# Side-chain replacements in a minibinder against a DUF5666 protein

The target was a DUF5666 domain-containing protein from Gammaproteobacteria.

Target sequence: MLKLKAAARHTLLLAGFISGAAHAKNIKWQVDIEGQPPLSGTMVMPSKMGPLTNFNLIGANAMVSFGVKGESPTEPYSAQVLYLDSKLACHRGAGDVQTDEVQLSHEHDKIMISGTIGCRKGDGEVVMHPIAGWFFK

Starting minibinder, 91 residues: MSKEMKKLLKKNKEFKKGKSKFFIDEDNINYKKASNLTKEEATFAAAIVADRAFKAIEKYEKGKISKKEKNKRIDKLRDQLTFLAKRIKKL

In silico complex, binder last:
Amino acid sequence: MLKLKAAARHTLLLAGFISGAAHAKNIKWQVDIEGQPPLSGTMVMPSKMGPLTNFNLIGANAMVSFGVKGESPTEPYSAQVLYLDSKLACHRGAGDVQTDEVQLSHEHDKIMISGTIGCRKGDGEVVMHPIAGWFFK
Amino acid sequence: MSKEMKKLLKKNKEFKKGKSKFFIDEDNINYKKASNLTKEEATFAAAIVADRAFKAIEKYEKGKISKKEKNKRIDKLRDQLTFLAKRIKKL
């Protein structure tokens, strides 16, 4: 009994290490916000929020989330974007100016990200920064 | 959406139903209980924190909360996310 569980634990450990690295090659993302360190990773967590599907790109020190409406985006449309790290909160409407959301577009298996996002640091003024990137859906 | 992503989405929905009581209310979590989450659970929790941030932004855009209240909620959620991201990295 214990030896069978030990063998199963050994197999699970190997599968855990391999699946974390090997399968992550097909679930990759990269996001650049001007003035911030480059962000990249292999962890994407989807969630449902009413009519929106959120794609949460989880990095070591920050998270970027893209809320899209509908089943699957096929071509350029606005998305709600959120970037949070220890210092900054960036999102549509961070300032008092309403603008279009960051645009998403489909390129093969990638969702391409482009646009401008407003970022607030503490009680400071909102500064607009270019955002660009991609993730596999 | 990929098959793997659809599976994760279902797991996240079940986590939200079963574990939402680790979260005190829309803007607050129990950090003691959050420090006991597994890596998978902390990842689901981070997605919920993001959803709450989107909700706060939506409420502000609809005029239901003030700009000051929206910023206060976002800052609390940012701190929660930072905690969860560090935990996910360690695990």
């Amino acid at each position: 009994m214990l030896k069978l569980k030990a063998a199963a634990r050994h197999t699970l450990l190997l599968a855990g290490f391999i699946s974390g690295a090997a399968h992550a090659k097909n679930i990759k993302w990269q996001v650049d916000i001007e003035g911030q360190p480059p962000l990249s990773g292999t962890m994407v967590m989807p969630s449902k929020m009413g009519p929106l599907t959120n794609f949460n790109l989880i990095g070591a020190n920050a998270m970027v989330s893209f809320g899209v409406k509908g089943e699957s985006p096929t071509e350029p449309y606005s998305a709600q974007v959120l970037y949070l790290d220890s210092k900054l909160a960036c999102h549509r409407g961070a300032g008092d100016v309403q603008t279009d959301e960051v645009q998403l577009s489909h390129e093969h298996d990638k969702i391409m990200i482009s646009g401008t996002i407003g970022c607030r640091k503490g009680d400071g003024e909102v500064v607009m920064h270019p955002i660009a990137g991609w993730f596999f859906k | 959406m990929s098959k793997e992503m659809k599976k994760l989405l279902k797991k996240n929905k079940e986590f939200k139903k079963g574990k939402s009581k680790f979260f005190i209310d829309e803007d607050n979590i129990n950090y003691k209980k959050a420090s006991n989450l597994t890596k998978e659970e902390a990842t689901f929790a981070a997605a919920i924190v993001a959803d709450r941030a989107f909700k706060a932004i939506e409420k502000y855009e609809k005029g239901k909360i003030s700009k000051k209240e929206k910023n206060k909620r976002i800052d609390k959620l940012r701190d929660q996310l930072t905690f969860l991201a560090k935990r996910i990295k360690k695990l």

The site spanned several target strands and their loops. It offered nonpolar side chains (M43, M45, M49, M63, L82, L84) alongside polar ones (S47, N54, H91, R120). In the starting design, binder helix 1 lay near target P46, helix 3 crossed the strands, and helix 4 ran past target R120, L84 and A60.

All structures and effects here came from computation, with interface scores standing in for experiments. Each mutant was built on the running best, initially the starting design, and compared with it.

## N12T/F44I/A47E/K55E

N12T/F44I/A47E/K55E gave a large predicted loss. Binder T12 lacked the hydrogen bond from N12 to the target's P46 backbone, and I44 no longer rested on target M45. Binder E47 put a charge where alanine had fitted against target M45 and N56, plausibly a poor match, while E55 still met target M49. The binder shifted, and the starting design was retained.

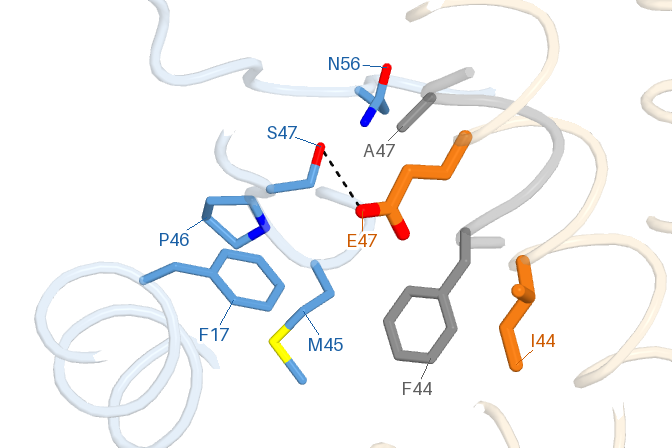
A47E and F44I near target M45 and N56, with old side chains gray, new ones orange and target residues blue. Throughout, dashed lines are the polar contacts of just the one model drawn; the description keeps to bonds found in a majority of the models.

## E4N/L9E/A50L/K55A

With E4N/L9E/A50L/K55A, computed binding went down. Binder L50 reached target N56, M63 and S65, which alanine had only grazed. However, E9 gave up leucine's contacts with target P46, S47 and K48, A55 scarcely reached target M49, and the binder moved. Binder position 4 stayed off the interface. The lost packing may have outweighed the new.

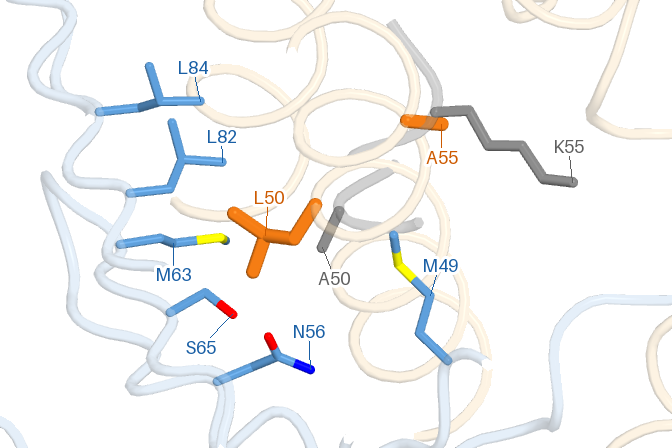
A50L and K55A near target M49, N56, M63 and S65, with the old binder overlaid on the new pose.

## L9Q/K55Q

L9Q/K55Q left computed binding about level and was not kept. Binder Q9 lost hold of target P46 through K48, and Q55 only brushed target M49. As the binder shifted, its T82 and I88 met target D85 and I58, so helix 4 perhaps compensated for a looser helix 1.

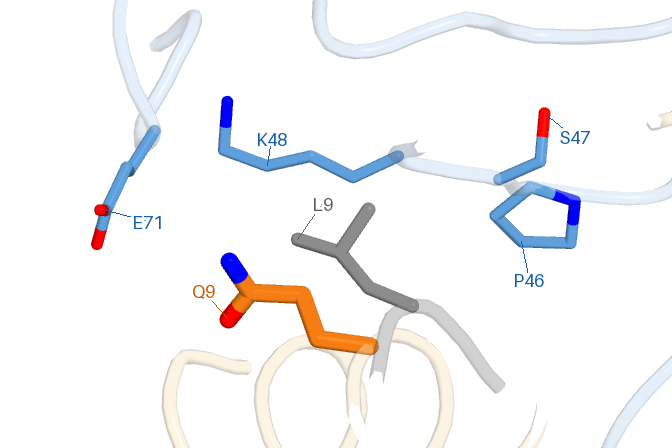
L9Q beside target P46, S47 and K48.

## L9V/D51L/A53M/K70S

The L9V/D51L/A53M/K70S mutant was far inferior by the score. In helix 3, binder D51 had hydrogen-bonded to target S47 and N54. Leucine, similar in size but nonpolar, kept only the contact with target M49. Binder V9 and S70 also lost their partners, although M53 added target Q80, and the pose changed. Leaving polar target groups unpaired was one likely cost.

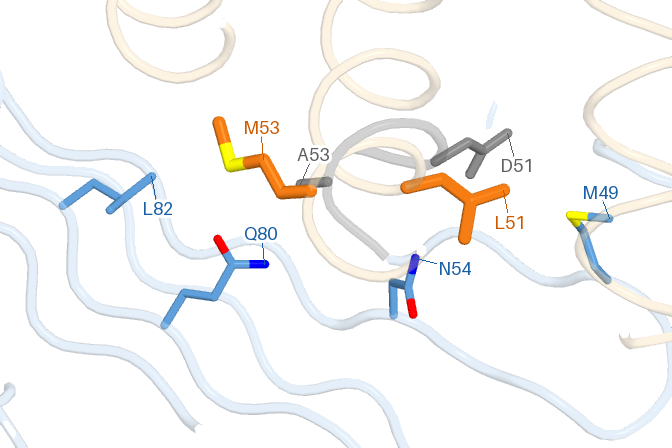
D51L and A53M near target M49, N54, Q80 and L82, with the old binder overlaid on the new pose.

## F54Y/D75E

F54Y/D75E made little predicted difference. Binder Y54 kept most of phenylalanine's packing on the strands and added hydrogen bonds to target S65, G67 and Q80. In helix 4, E75 lost aspartate's salt bridge to target R120. The effects may have cancelled, or the new bonds may merely have repaid the cost of taking a hydroxyl out of water. The starting design stayed.

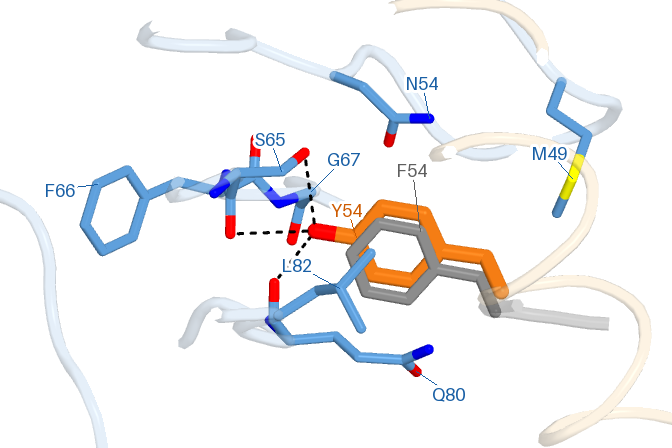
F54Y among target N54, S65, G67, Q80 and L82.

## L9Q/N12Y

L9Q/N12Y produced a large predicted gain and became the running best. In helix 1, binder Y12 traded asparagine's hydrogen bond to the target's P46 backbone for packing against target M45 and S47. Binder Q9 touched only target P46, less than leucine had. An aromatic ring offers methionine a broad surface, which makes tyrosine the likelier contributor, though it was not tested alone.

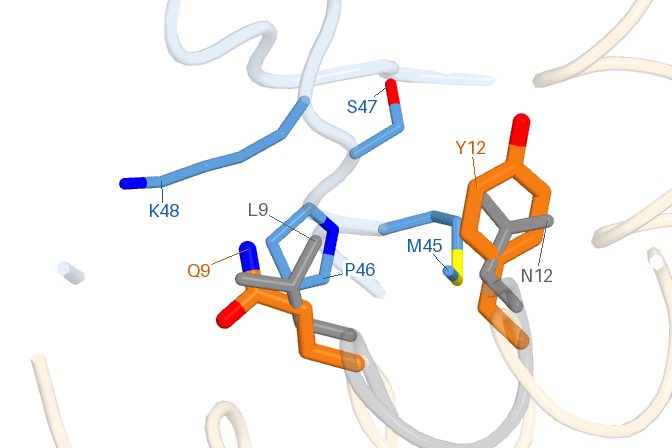
N12Y and L9Q along target M45, P46, S47 and K48.

## K55R/K70H/D75A/K89E

Computed binding fell sharply with K55R/K70H/D75A/K89E. Binder K70 had lain against target H91 and bonded to the G93 backbone, and the shorter histidine hardly reached either. Binder A75 could not form the salt bridge to target R120. R55 moved closer to target M49 and E89 stayed on target A60, so the damage probably arose around binder positions 70 and 75.

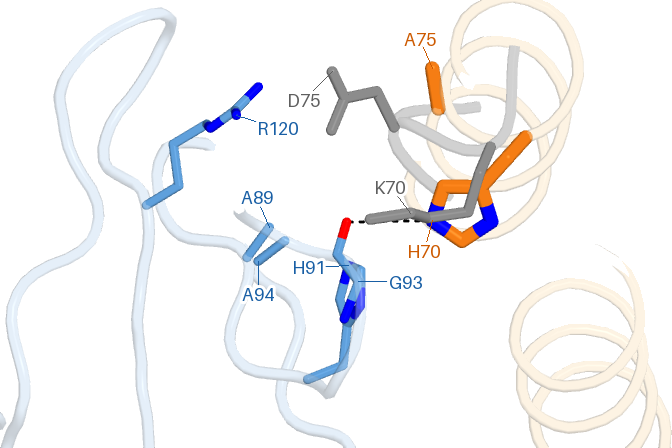
K70H and D75A near target H91, G93 and R120.

## Y12N/K16E/N71S/R78K

Y12N/K16E/N71S/R78K brought a large predicted loss. Returning binder position 12 to asparagine removed the ring from target M45 and S47, and S71 lost asparagine's hydrogen bonds to target R120. Binder K78 covered less of the target's L84 to K87 stretch than arginine had, while position 16 made no lasting contact either way. The binder shifted, probably because helices 1 and 4 loosened together.

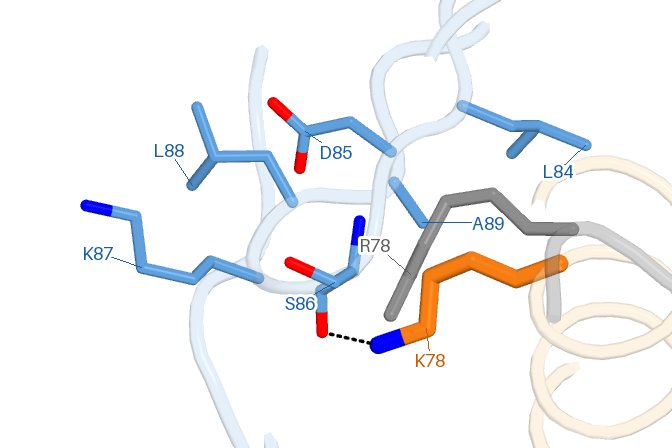
R78K beside target L84 through A89, with the old binder overlaid on the new pose.

## A50Y/K67F

By the score, A50Y/K67F roughly tied with the running best and was set aside. Binder Y50 spread across target M63 through S65 and L82 through L84, adding backbone hydrogen bonds, and F67 settled on target A94 through D96. Meanwhile binder T43 and A46 lost their packing. A bulky side chain can apparently win contacts at its neighbors' expense.

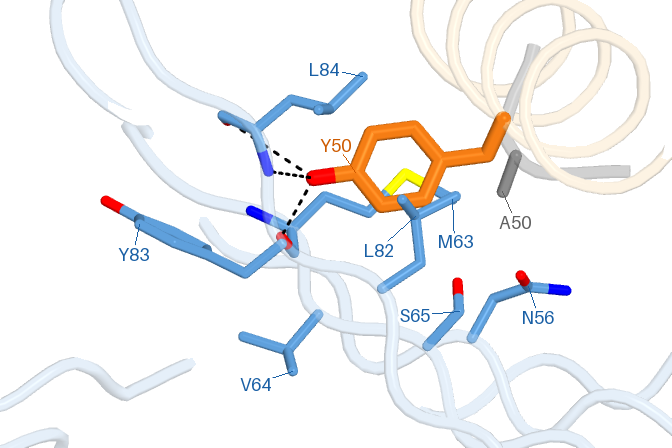
A50Y among target M63, S65, L82 and L84.

## Q9K/Y12M/D75E/R78K

Q9K/Y12M/D75E/R78K proved far inferior by the score. Binder M12 only skimmed target M45 and S47, and K9 left target P46. Binder K78 lacked arginine's hydrogen bonds to the backbone of target D85 and S86, whereas E75 preserved the salt bridge to target R120. Slender side chains seemed poor substitutes for the flat ring and guanidinium group.

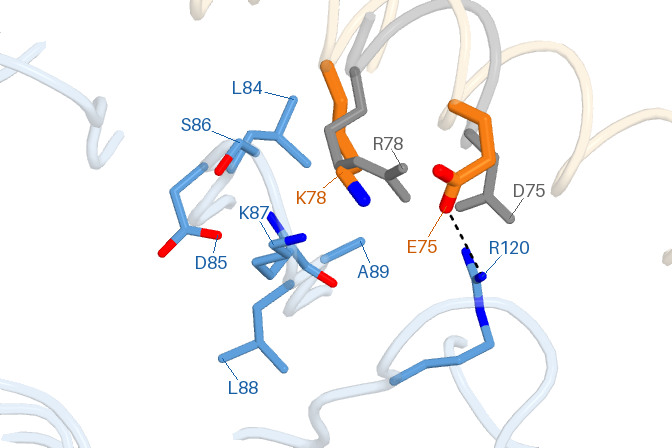
R78K and D75E near target L84, D85, S86 and R120.

## F54I/D75Y

After F54I/D75Y, computed binding went down steeply. Binder I54 retained phenylalanine's target partners and added M49, while Y75 exchanged the salt bridge to target R120 for packing and hydrogen bonds at R120 and G122. These contacts did not readily explain so large a drop. Losing the ring's shape, the charge pair or packing at binder M5, T43 and A46 could each have mattered.

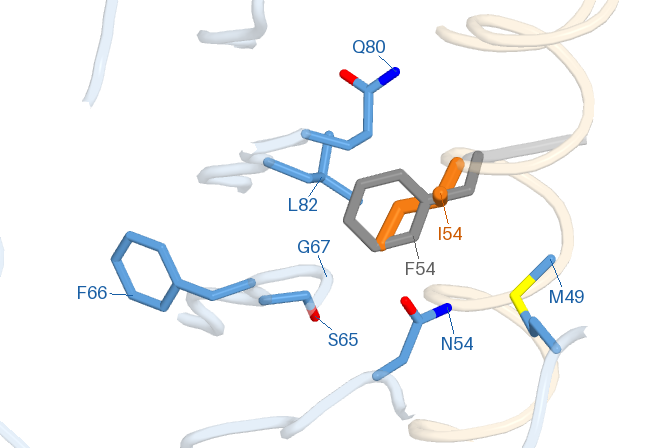
F54I among target M49, N54, S65, Q80 and L82.

## Q9N/F44N

For Q9N/F44N, the result was a large predicted loss. Binder N9, a methylene shorter than glutamine, no longer held target P46. In helix 3, N44 offered target M45 a small polar amide in place of a ring and hardly met it. Binder M5 also slipped off target V44 and K137, suggesting that this edge of the interface had loosened.

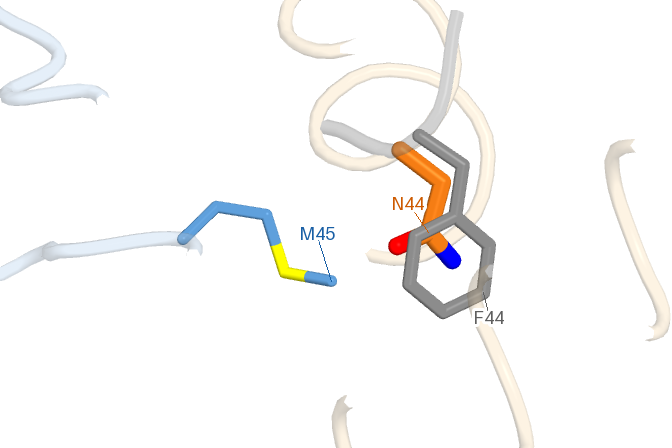
F44N beside target M45.

## S2E/Q9R

S2E/Q9R sent computed binding far down. Binder E2 lost serine's glancing contact with target K137, and R9 found no stable partner where glutamine had met target P46. Repulsion from nearby target K48 was conceivable, but the modest contact changes left the size of the loss unexplained.

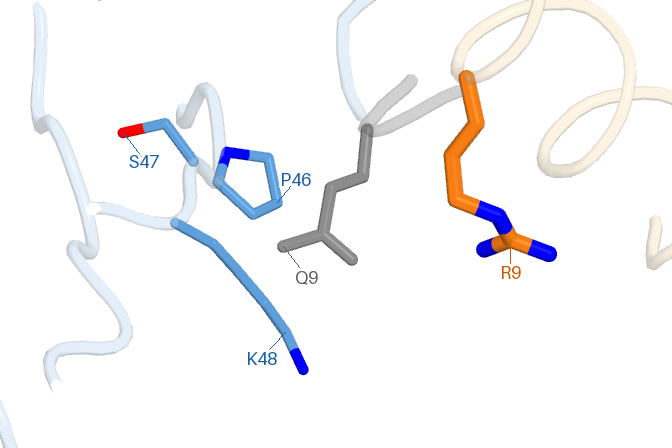
Q9R near target P46, S47 and K48.

## L81N/A85L

L81N/A85L was superior by the score and was carried forward. In helix 4, binder N81 kept leucine's contacts with target M63 and L84 and added a hydrogen bond to the L84 backbone. Binder L85 extended alanine's contact with target N61 to A62, and K89 gained a hydrogen bond to target N61. Both the paired amide and the fuller cover of the loop may have helped.

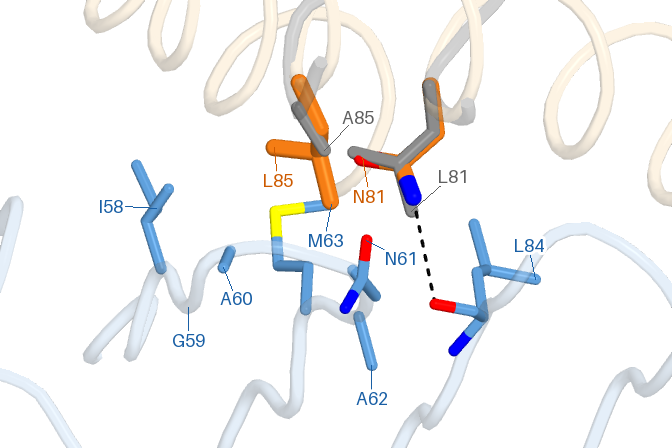
A85L and L81N near target N61, A62, M63 and L84.

## A47V/D51E

With A47V/D51E, computed binding held about steady, and the running best stood. Binder V47 made firmer contact than alanine with target M45 and N56. The longer E51 kept the hydrogen bond to target S47 but lost the one to N54, so added packing may have balanced a poorer polar fit.

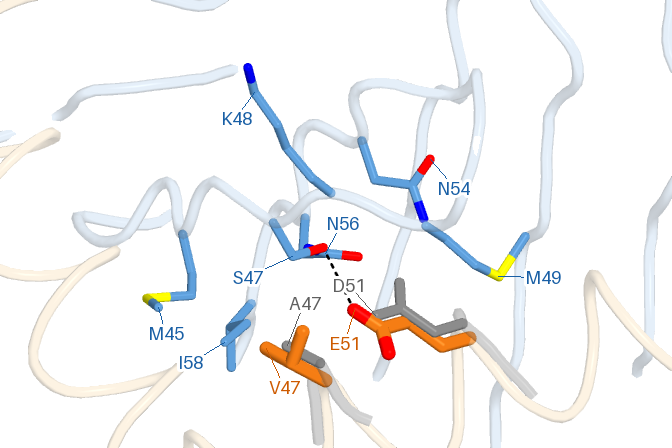
D51E and A47V near target M45, S47, N54 and N56.

## Q9H/K70L

Q9H/K70L yielded neither a clear predicted gain nor a loss and was not adopted. Binder H9 lay against target P46 and S47, which glutamine by then only grazed. Binder L70 gave up lysine's hydrogen bond to the target's G93 backbone but leaned on H91 and G93, hinting that reach mattered more there than charge.

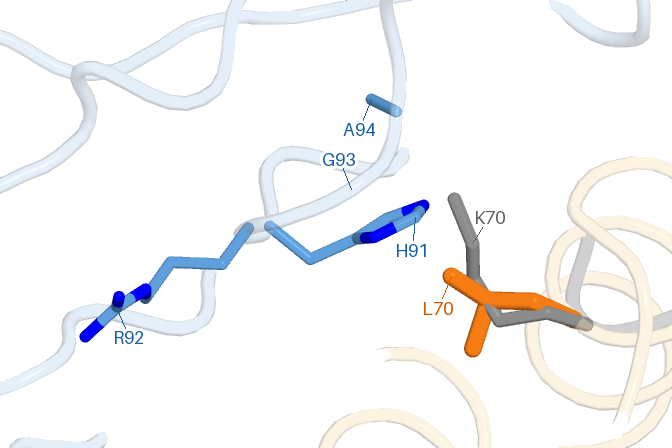
K70L beside target H91, R92 and G93.

## F44V/A46T/K67S/K70M

Computed binding went up with F44V/A46T/K67S/K70M, making it the running best. Binder T46 pressed against target I58 and M63, which alanine had scarcely reached, and M70 lay along target H91 and G93. Binder V44 largely withdrew from target M45, and S67 lost a salt bridge to target D96. Elsewhere, binder Q9 and Y12 gained hydrogen bonds to the target backbone at P46 and K48. The additions presumably outweighed the losses, but no single replacement could be credited.

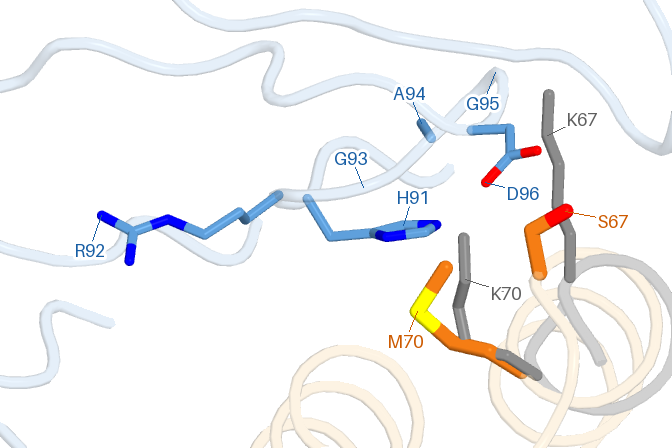
K70M and K67S near target H91, G93 and D96.

## Y60H/I74N

Y60H/I74N came out about even by the score and was not retained. Binder N74 stayed against target H91 and added a hydrogen bond to it, while the smaller H60 drew back from target G93. Binder R78 moved its backbone bond from target S86 to K87. These exchanges appeared to offset one another.

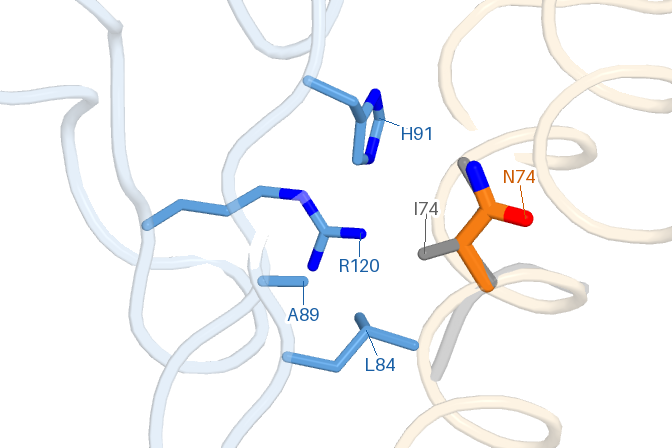
I74N near target L84, H91 and R120.

## L8P/Q9R/D51E/A53L

L8P/Q9R/D51E/A53L led to a large predicted loss. Binder P8 lost contact with target M43, and proline, lacking a backbone NH, may have disturbed helix 1. Binder R9 and E51 dropped hydrogen bonds to target P46 and N54, respectively. Although L53 extended from target L82 to L84, binder T46 came away from target I58 and M63.

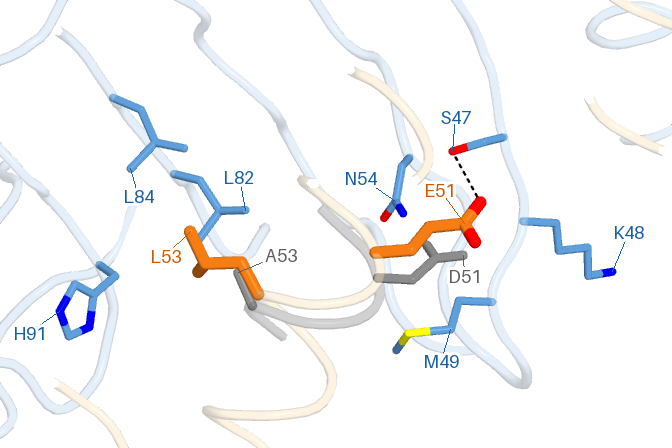
D51E and A53L near target S47, N54, L82 and L84.

## The design with L9Q/N12Y/F44V/A46T/K67S/K70M/L81N/A85L

The overall best combined L9Q/N12Y, L81N/A85L and F44V/A46T/K67S/K70M. It was far superior to the start by the score, and its interface was predicted with confidence.

Final sequence: MSKEMKKLQKKYKEFKKGKSKFFIDEDNINYKKASNLTKEEATVATAIVADRAFKAIEKYEKGKISSKEMNKRIDKLRDQNTFLLKRIKKL

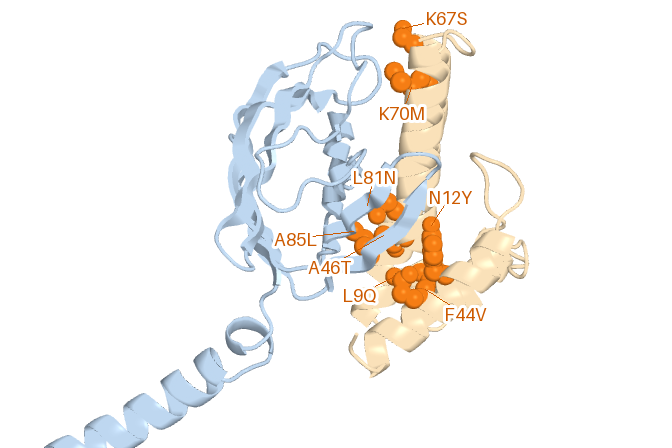
The final complex, with the target pale blue, the binder pale orange and side chains that differ from the start as orange spheres.

## What the predictions favored

Because replacements came in groups, these preferences are inferences. On binder helix 1, the predictions favored tyrosine at 12 against target M45 and S47, with an uncharged glutamine or histidine at 9 near target P46. On helix 3, they favored threonine at 46 against target I58 and M63, a carboxylate at 51 bonding to target S47, and an aromatic ring at 54 over target N54, S65, Q80 and L82.

On binder helix 4, they favored a long aliphatic reach at 70 over target H91, N71 and D75 facing target R120, and arginine at 78 along the target's D85 loop. Asparagine at 81 paired with the target's L84 backbone, and leucine at 85 covered target A60 through A62.

Binder changes to avoid, seen only in mutants with predicted losses, included proline at 8, a charge at 9 or 47, removal of the ring at 12 or 54, leucine at 51, serine or histidine at 70, an uncharged residue at 75 and lysine at 78. Extra bulk at 50 and extra hydrogen bonds at 54 or 74 came with no net predicted gain, so each new contact is best weighed against what the rest of the interface gives up.